The target was a PAS domain S-box-containing protein from Marinilabiliaceae.

Target sequence: MGRINVFRTKEIKELIEANPQKAQFIIDEERELGICVTDEKGNYVHVNERYNEIYGYLPGELLGKHFTVVVPAENHGKLQSAHDMFIKNEYEIVRFWDVVRKSGETIQIQAAAAFFNNILAGKGQGTRRKVTFAYYEG

Starting binder: KKFSLTKFIDTMLKMIKEGEVDADNVDAEDDDDLFDVMFKVLLKLGLVKDEEEAKKRDEDQKEFIKNIIKQVLEYVRSQ

The predicted pose of the binder on its target:
């Protein structure tokens, strides 16, 4: 019965908008939603602890990797296209996604994403960032 | 036009406050009621031009939006 808390997601987005320089701190304080930040190329520049738990990774392990490492191979093109469209057009996405944990296990998450400019700018390519909010009941 | 979680929530809340959506008469467990609300809000946001466009929207997105609507109704009713 679990589902992504859309008001909490909105609240976090608004907190980051109001305090972009505190984006990493705000993201790291969230314990229920897994949150990641990808740069313009789709490479991870930050993830919170819950994100690592959902996807089965150790701290630091995802940083610098392309987000498709958590995407089933048959969906790489689709999700890369969605990411590129999001970054180019600032298009927000809300969907159910099949993703793959480090173990190889496929799970379904509920995801929302928000566009930000100039958050974590020194940690990846360009200044545009996609912040993804992921919910998984397990 | 772009879907935005924040704009959808804010627009729906405003529409409820202004009487364009009658939250007291929406059955959160009735798919037709949820679709009607989705259509009204998407139309207000300019994301669809008519009911046919709303019906043709991706099924996973419609399900997600209906879950957003349920949570907004729960929020309004808890205030």
């Amino acid at each position: 019965m679990g589902r992504i808390n859309v008001f909490r997601t909105k609240e976090i987005k608004e907190l980051i908008e109001a305090n972009p320089q505190k984006a990493q701190f705000i993201i790291d304080e969230e314990r229920e939603l897994g949150i990641c930040v990808t740069d313009e190329k789709g490479n991870y520049v930050h993830v919170n602890e819950r994100y690592n738990e959902i996807y089965g990774y150790l701290p630091g392990e995802l940083l610098g990797k392309h987000f498709t490492v958590v995407v089933p191979a048959e969906n790489h093109g689709k999700l890369q296209s969605a990411h590129d469209m999001f970054i180019k057009n600032e298009y927000e996405i809300v969907r159910f996604w099949d993703v793959v944990r480090k173990s190889g296990e496929t799970i379904q998450i509920q995801a929302a994403a928000a566009f930000f400019n100039n958050i974590l700018a020194g940690k990846g390519q360009g200044t545009r960032r996609k912040v993804t909010f992921a919910y998984y009941e397990g | 036009k772009k879907f935005s979680l924040t704009k959808f929530i804010d627009t729906m809340l405003k529409m409820i406050k202004e009487g364009e959506v009658d939250a007291d008469n929406v059955d959160a467990e009735d798919d037709d009621d949820l679709f009607d609300v989705m259509f009204k809000v998407l139309l207000k946001l300019g994301l669809v031009k008519d009911e046919e466009e709303a019906k043709k929207r991706d099924e996973d997105q419609k399900e997600f939006i209906k879950n957003i609507i349920k949570q907004v109704l729960e929020y309004v009713r808890s205030q």

Both the structures and the verdicts on binding below came from computation, with each verdict read from a modelled complex; nothing was measured in a laboratory.

Once Y75K was introduced into the starting design, which served as the first incumbent, the interaction between binder and target was predicted to strengthen. Position 75 lies on the binder's helix 4, where Tyr75 had rested against the target's Phe7, a helix residue. Lys75 kept that contact, its long hydrocarbon chain taking the place of the aromatic ring. Since the same target residue was touched before and after, the contacts do not explain the gain. The mutation was carried forward, and this candidate became the incumbent.

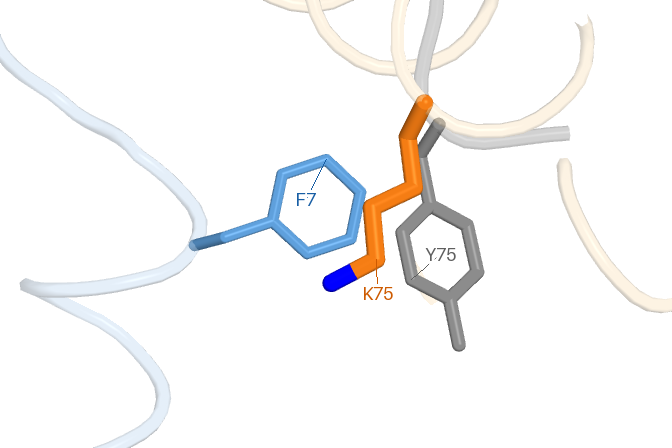
The Y75K mutation beside the target's Phe7, with the old side chain in gray, the new one in orange and the target residue in blue. Only one of the repeated predictions is pictured each time, with dashes for its possible hydrogen bonds; the description keeps to bonds found in a majority of the models.

According to the prediction, the I9F variant bound the target far worse than the incumbent. Ile9 sits on the binder's helix 1, where it had nestled among the target's Val6, Phe7 and Lys10. With Phe9 in its place, the model could no longer settle on a trustworthy placement of the binder, so there were no new contacts to interpret. One plausible reason is size: a phenylalanine ring is bulkier than isoleucine and may not have fitted the same space. The mutation was dropped, and Ile9 stayed.

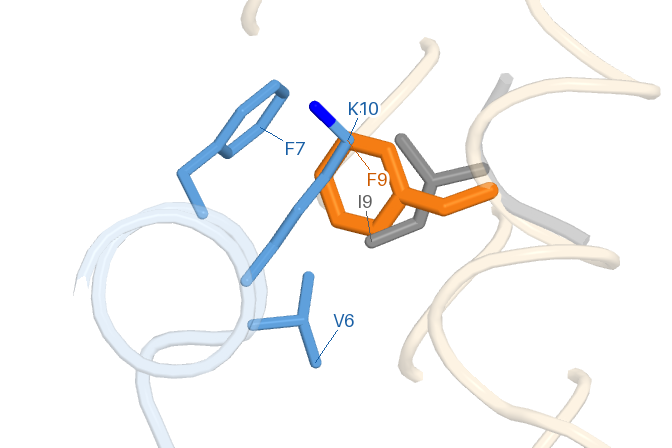
The I9F mutation with the target's Val6, Phe7 and Lys10.

For K2P, the model expected binding to hold at about the same level. Lys2 lies in a loop near the start of the binder. Its side chain had made a hydrogen bond to the backbone of the target's Asn89 and had also lain against Tyr91. Pro2 kept the contact with Tyr91 but lost the hydrogen bond, as proline's side chain has no polar group to offer. That bond therefore seems to have added little to the predicted binding. With no gain to justify the change, the incumbent kept Lys2.

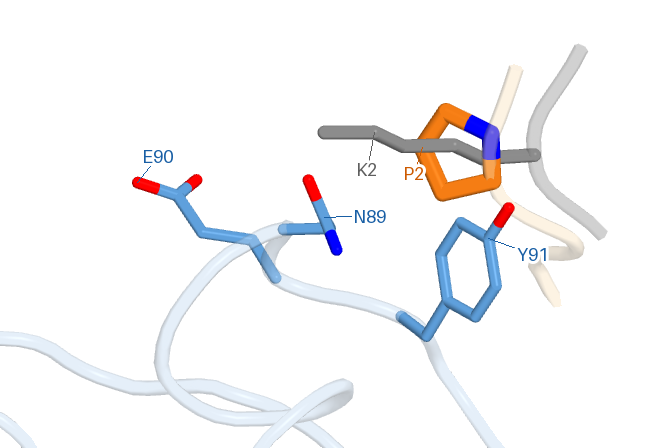
The K2P mutation with the target's Asn89, Glu90 and Tyr91.

Once K70Y was introduced, the interaction was predicted to persist almost unaltered. Lys70, on the binder's helix 4, had sat close to the target's Arg3, a pairing of two positive charges. Tyr70 removed that clash of like charges and rested against Arg3 instead. Nearby, the binder's Asn67 gained a hydrogen bond to Arg3, while the binder's Glu74 lost its salt bridge with the same residue. These gains and losses may have offset one another. The incumbent was left as it was, with Lys70.

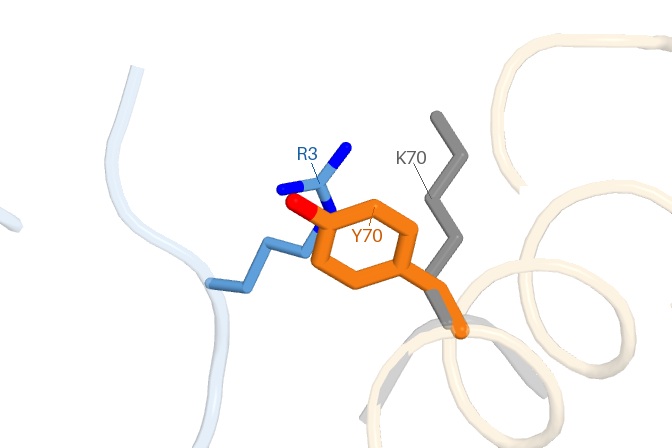
The K70Y mutation beside the target's Arg3.

According to the prediction, the L5F variant bound the target better than the incumbent. Residue 5 is on the binder's helix 1. Leu5 had touched the target's Val6 and Thr9, and its backbone had made a hydrogen bond to Glu92. Phe5 kept the backbone bond and Thr9, gave up Val6, and reached Lys10, Lys13, Val94 and Ala112. The larger nonpolar ring probably helped by covering more of the target's surface. L5F joined Y75K in the new incumbent.

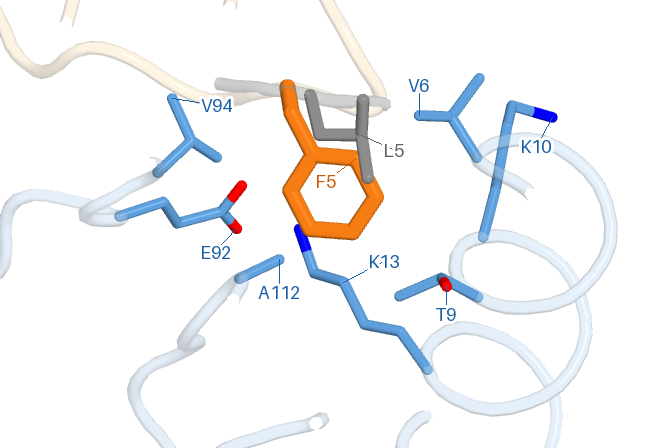
The L5F mutation with the target's Val6, Thr9, Lys10, Lys13, Glu92, Val94 and Ala112.

For R77K, the model expected binding to hold, with no clear difference from the incumbent. Arg77 is near the end of the binder's helix 4 and had no lasting contact with the target; neither did Lys77. Swapping one positively charged side chain for another, away from the interface, would be expected to matter little. Small shifts appeared elsewhere: the binder's Phe64 touched Phe96 and its Lys70 touched Arg3, while its Lys2 lost a salt bridge with Glu90. The mutation was not kept.

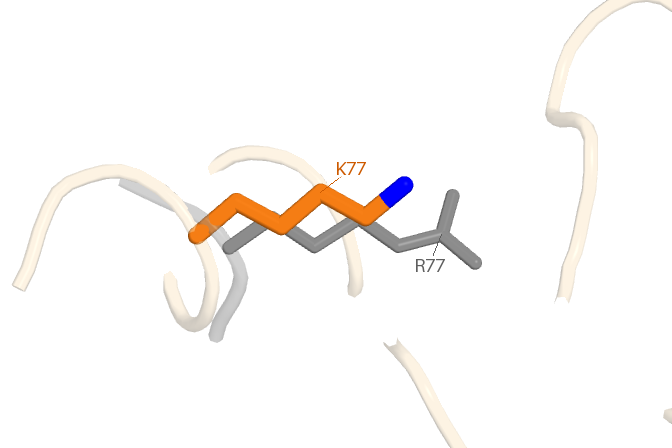
The R77K mutation on the binder's helix 4, with no target residue close enough to be drawn.

Once V72W was introduced, the interaction was predicted to weaken severely. Val72, on the binder's helix 4, had made a small nonpolar contact with the target's Phe7. Trp72 still touched Phe7, so the loss cannot be put down to a missing partner. Tryptophan is far larger than valine, and its bulk may have disturbed the fit around it. In the same model, the binder's Lys2 lost its salt bridge with Glu90, Phe5 lost its contact with Lys13, and Asp60 no longer lay against Arg95. The incumbent retained Val72.

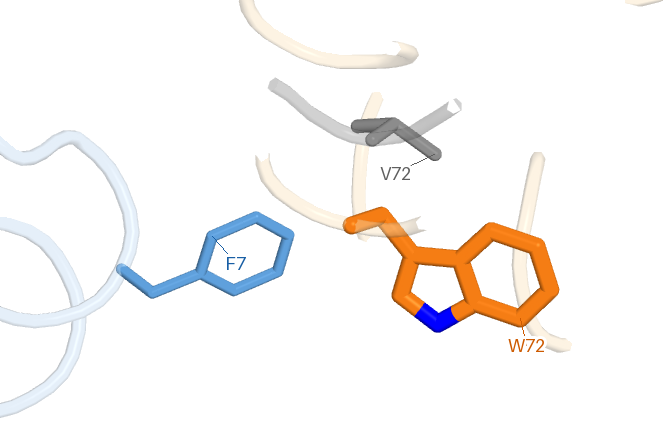
The V72W mutation beside the target's Phe7.

According to the prediction, the N67V variant bound better than the incumbent. Asn67, on the binder's helix 4, had both touched the target's Arg3 and made a hydrogen bond to it. Val67 gave up that bond and made only a slight contact with Phe96. On a simple count of polar bonds, this should have been a step backward. A nonpolar side chain may suit the neighborhood of Phe96 better than a polar one, though the contacts give only thin support for that reading. N67V was carried forward into a new incumbent.

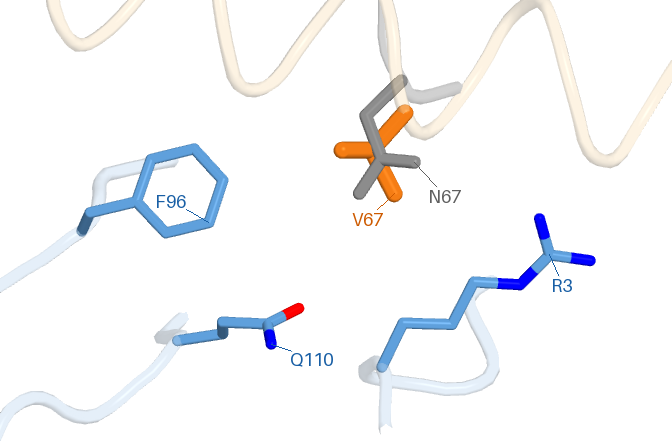
The N67V mutation with the target's Arg3, Phe96 and Gln110.

For T6S, D36K, K49E and E51P, introduced together, the model expected binding to rise. Thr6, on the binder's helix 1, had lain against the target's Lys10 and Lys13, with a hydrogen bond to Lys13. The smaller Ser6 kept that bond and the contact with Lys10. Positions 36, 49 and 51 had no steady contact with the target before or after. Elsewhere, the binder's Asp60 gained a contact and a backbone-to-backbone hydrogen bond with Phe96, and its Gln61 came to rest against Val94. Because the mutations arrived as a group, the gain cannot be assigned to any one of them. All four entered the incumbent.

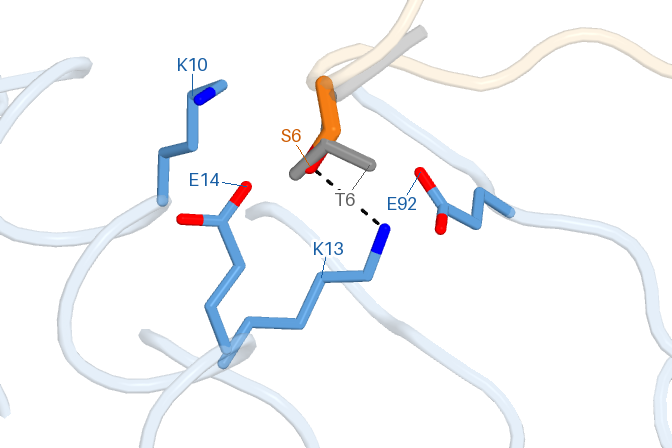
The T6S mutation, one of the four made together, with the target's Lys10, Lys13, Glu14 and Glu92.

Once F5L was introduced, returning position 5 to its original residue, the interaction was predicted to weaken severely. Phe5 had covered Thr9, Lys10, Lys13, Glu92, Val94 and Ala112 on the target, besides making its backbone hydrogen bond to Glu92. Leu5 touched only Val6 and Thr9, and that backbone bond was gone. The result agreed with the earlier L5F candidate: the broad aromatic ring appears to suit this surface better than the smaller leucine. Phe5 therefore stayed in the incumbent.

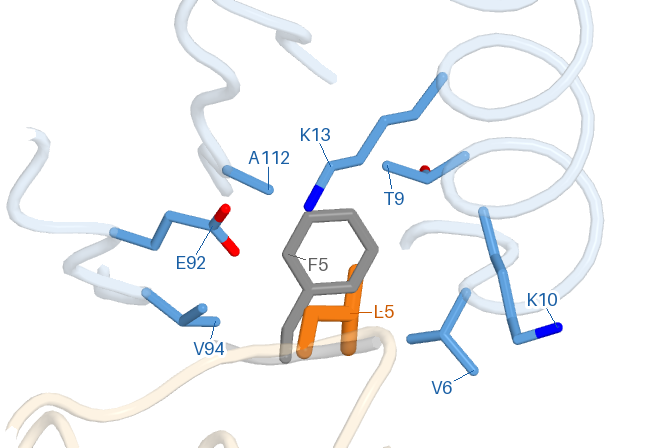
The F5L mutation with the target's Val6, Thr9, Lys10, Lys13, Glu92, Val94 and Ala112.

According to the prediction, the S6Q variant bound far worse than the incumbent, even though its side chain gained partners. Ser6 had touched the target's Lys10 and made a hydrogen bond to Lys13. Gln6 preserved both interactions and added a contact and a hydrogen bond with Glu14. Meanwhile, the binder's Phe3 lost its backbone-to-backbone bond with Glu92, and Asp60 lost its interactions with Phe96. The longer side chain may have shifted the binder, making local gains at the expense of contacts elsewhere. Ser6 was retained.

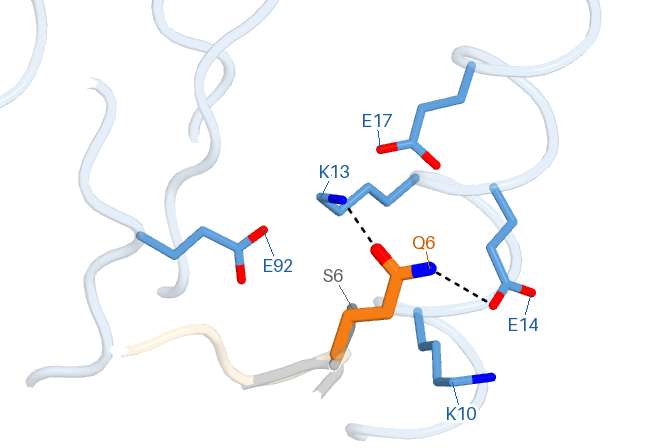
The S6Q mutation with the target's Lys10, Lys13, Glu14, Glu17 and Glu92.

For F3Y, the model expected binding to fall sharply. Phe3 belongs to the loop before the binder's helix 1, where it had lain against the target's Val94 and shared a backbone-to-backbone hydrogen bond with Glu92. Tyr3 lost both interactions and only grazed Tyr91 and Glu92. Tyrosine is essentially phenylalanine with an added hydroxyl, so the extra polar group may have been poorly suited to a place beside nonpolar Val94. The incumbent kept Phe3.

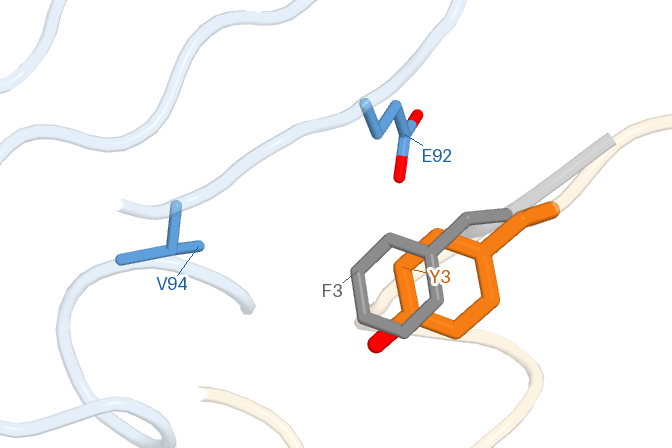
The F3Y mutation with the target's Glu92 and Val94.

Once F3H was introduced at the same position, the interaction was again predicted to weaken severely. As with tyrosine, His3 lost both the contact with the target's Val94 and the backbone-to-backbone bond with Glu92, leaving only a faint touch on Glu92. Histidine is aromatic but more polar than phenylalanine, so aromaticity alone does not seem to be enough here; a nonpolar ring appears to be favored. Phe3 remained in the incumbent.

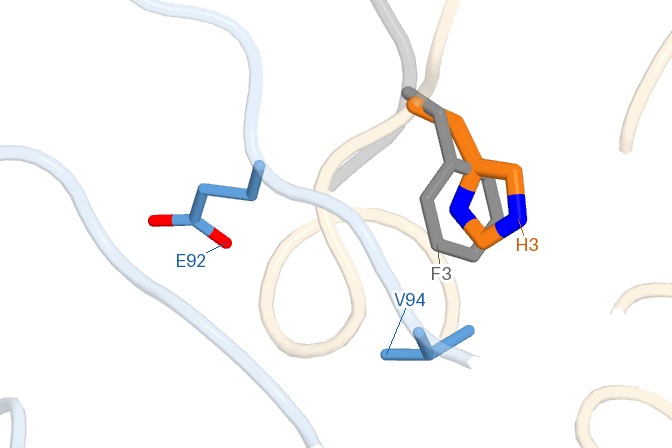
The F3H mutation with the target's Glu92 and Val94.

According to the prediction, the F64W variant bound worse than the incumbent. Phe64, on the binder's helix 4, had been surrounded by the target's Ile4, Val6, Val94, Arg95, Phe96, Gln110 and Ala111. Trp64 kept most of these neighbors but lost Val6 and Ala111. Its side chain gained a hydrogen bond to the backbone of Arg95, yet that did not rescue the prediction. The larger ring system may have fitted less neatly, and the binder's Asp60 also lost its contacts with Arg95 and Phe96. Phe64 was retained.

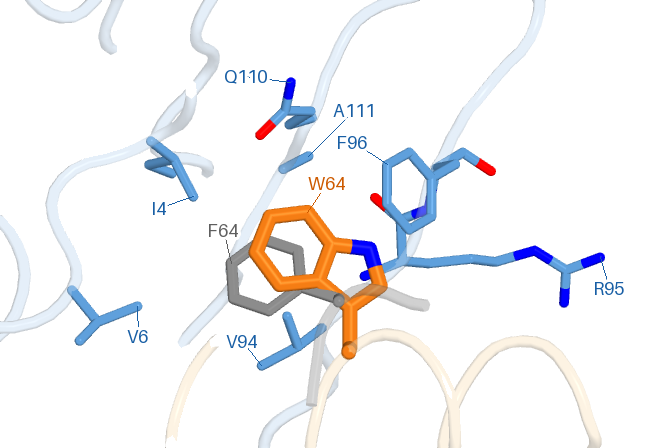
The F64W mutation with the target's Ile4, Val6, Val94, Arg95, Phe96, Gln110 and Ala111.

For K75G, the model expected binding to fall. Lys75, the product of the first mutation, had lain against the target's Phe7. Gly75 has no side chain with which to do so, and the contact vanished. Losing that cover over Phe7 is a likely part of the reason, although the binder's Asp60 also lost its interactions with Phe96, and its Phe64 lost contact with Val6. Lys75 stayed in the incumbent.

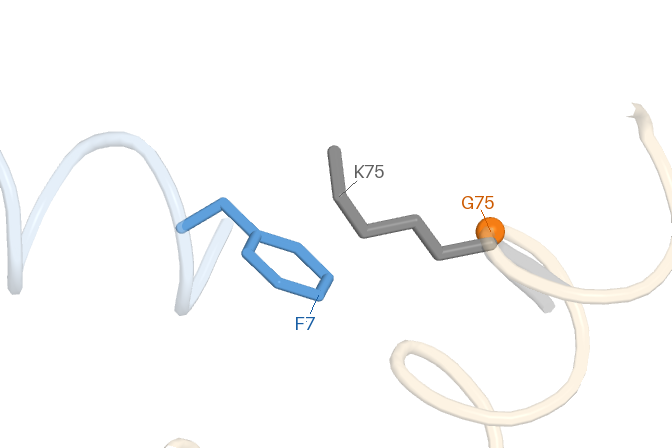
The K75G mutation beside the target's Phe7.

Once F64A was introduced, the interaction was predicted to weaken severely. Where Phe64 had touched a broad group of target residues, Ala64 reached only Val94. Such a small side chain probably left much of this nonpolar surface uncovered. The binder's Phe3 also lost its interactions with Glu92 and Val94, and its Asp58 lost a salt bridge with Arg95. The incumbent again kept Phe64.

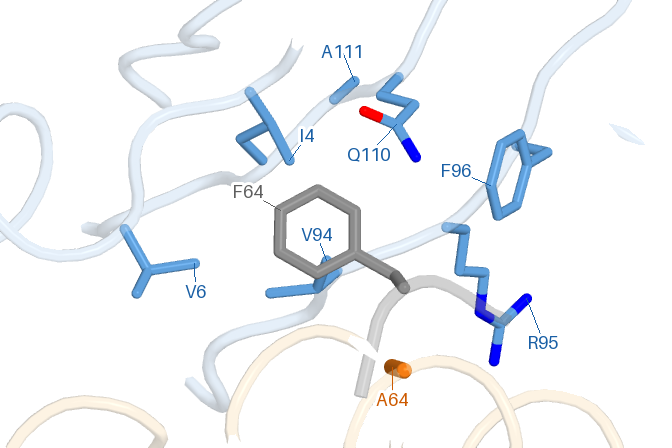
The F64A mutation with the target's Ile4, Val6, Val94, Arg95, Phe96, Gln110 and Ala111.

According to the prediction, the K2E variant bound worse than the incumbent. Lys2 had rested against the target's Tyr91, and Glu2 did the same, so that contact does not account for the drop. The reversal of charge might: a negative side chain is a poor match for a region containing the target's Glu90 and Glu92. Further away, the binder's Asp60, Gln61 and Phe64 each lost an interaction with the target. Lys2 was kept.

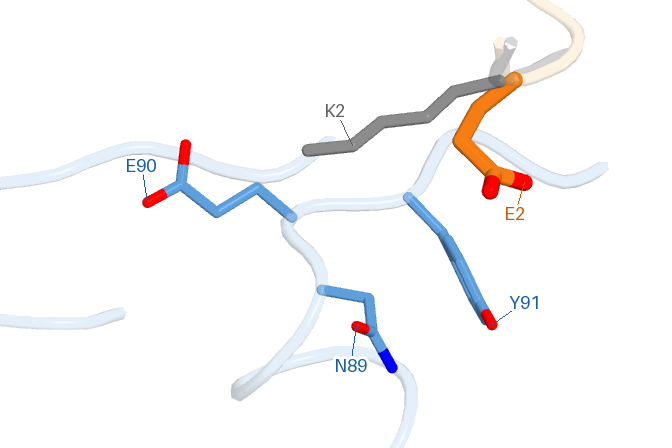
The K2E mutation with the target's Asn89, Glu90 and Tyr91.

The overall best was therefore the incumbent carrying Y75K, L5F, N67V, T6S, D36K, K49E and E51P. It was predicted to bind far better than the starting design, and its modelled interface was a confident one.

Final binder: KKFSFSKFIDTMLKMIKEGEVDADNVDAEDDDDLFKVMFKVLLKLGLVEDPEEAKKRDEDQKEFIKVIIKQVLEKVRSQ

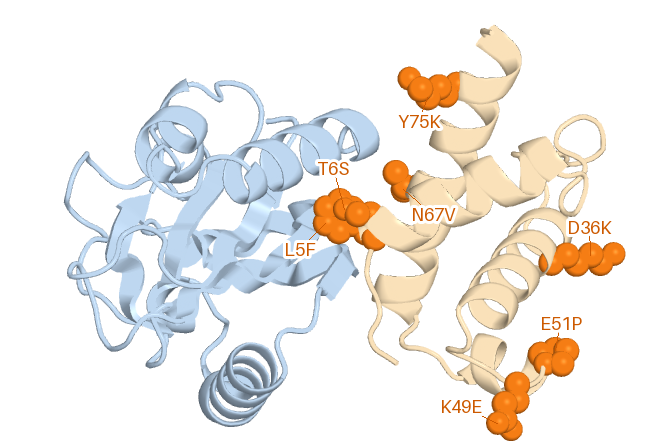
The whole final complex, with the target in pale blue, the binder in pale orange and the side chains that differ from the start shown as orange spheres.

Taken together, the predictions favor a binder that covers this target's nonpolar surface with well-sized side chains and places charge with care. The binder's Phe3, Phe5 and Phe64 carry much of the interface. Position 3 favored phenylalanine over the more polar tyrosine and histidine. Position 5 favored phenylalanine over leucine in both directions of the swap. Position 64 favored phenylalanine over both the larger tryptophan and the much smaller alanine.

Around the target's Val6 and Phe7, fit seems to matter as much as contact. Ile9 and Val72 were preferred to bulkier aromatic residues, and position 75 favored lysine over both tyrosine and glycine. At position 67, valine was preferred to asparagine despite the loss of a hydrogen bond, a warning against judging a mutation by its polar bonds alone. Position 6 carried the same warning: glutamine gained partners, yet its predicted binding was much worse than serine's. Whether serine itself improves on threonine remains unresolved, because T6S was tested only alongside D36K, K49E and E51P.

Charge should complement the target. In the final model, the binder's Asp10 paired with Lys10, Asp58 and Asp60 with Arg95, and Glu74 with Arg3; none of these four residues was itself varied, so their individual worth is untested. Near the target's Glu90 and Glu92, position 2 tolerated lysine or proline but not glutamate as well. What the predictions advise against is extra bulk in the snug helix positions, polar replacements for Phe3, the loss of broad aromatic cover at positions 5 and 64, and negative charge at position 2.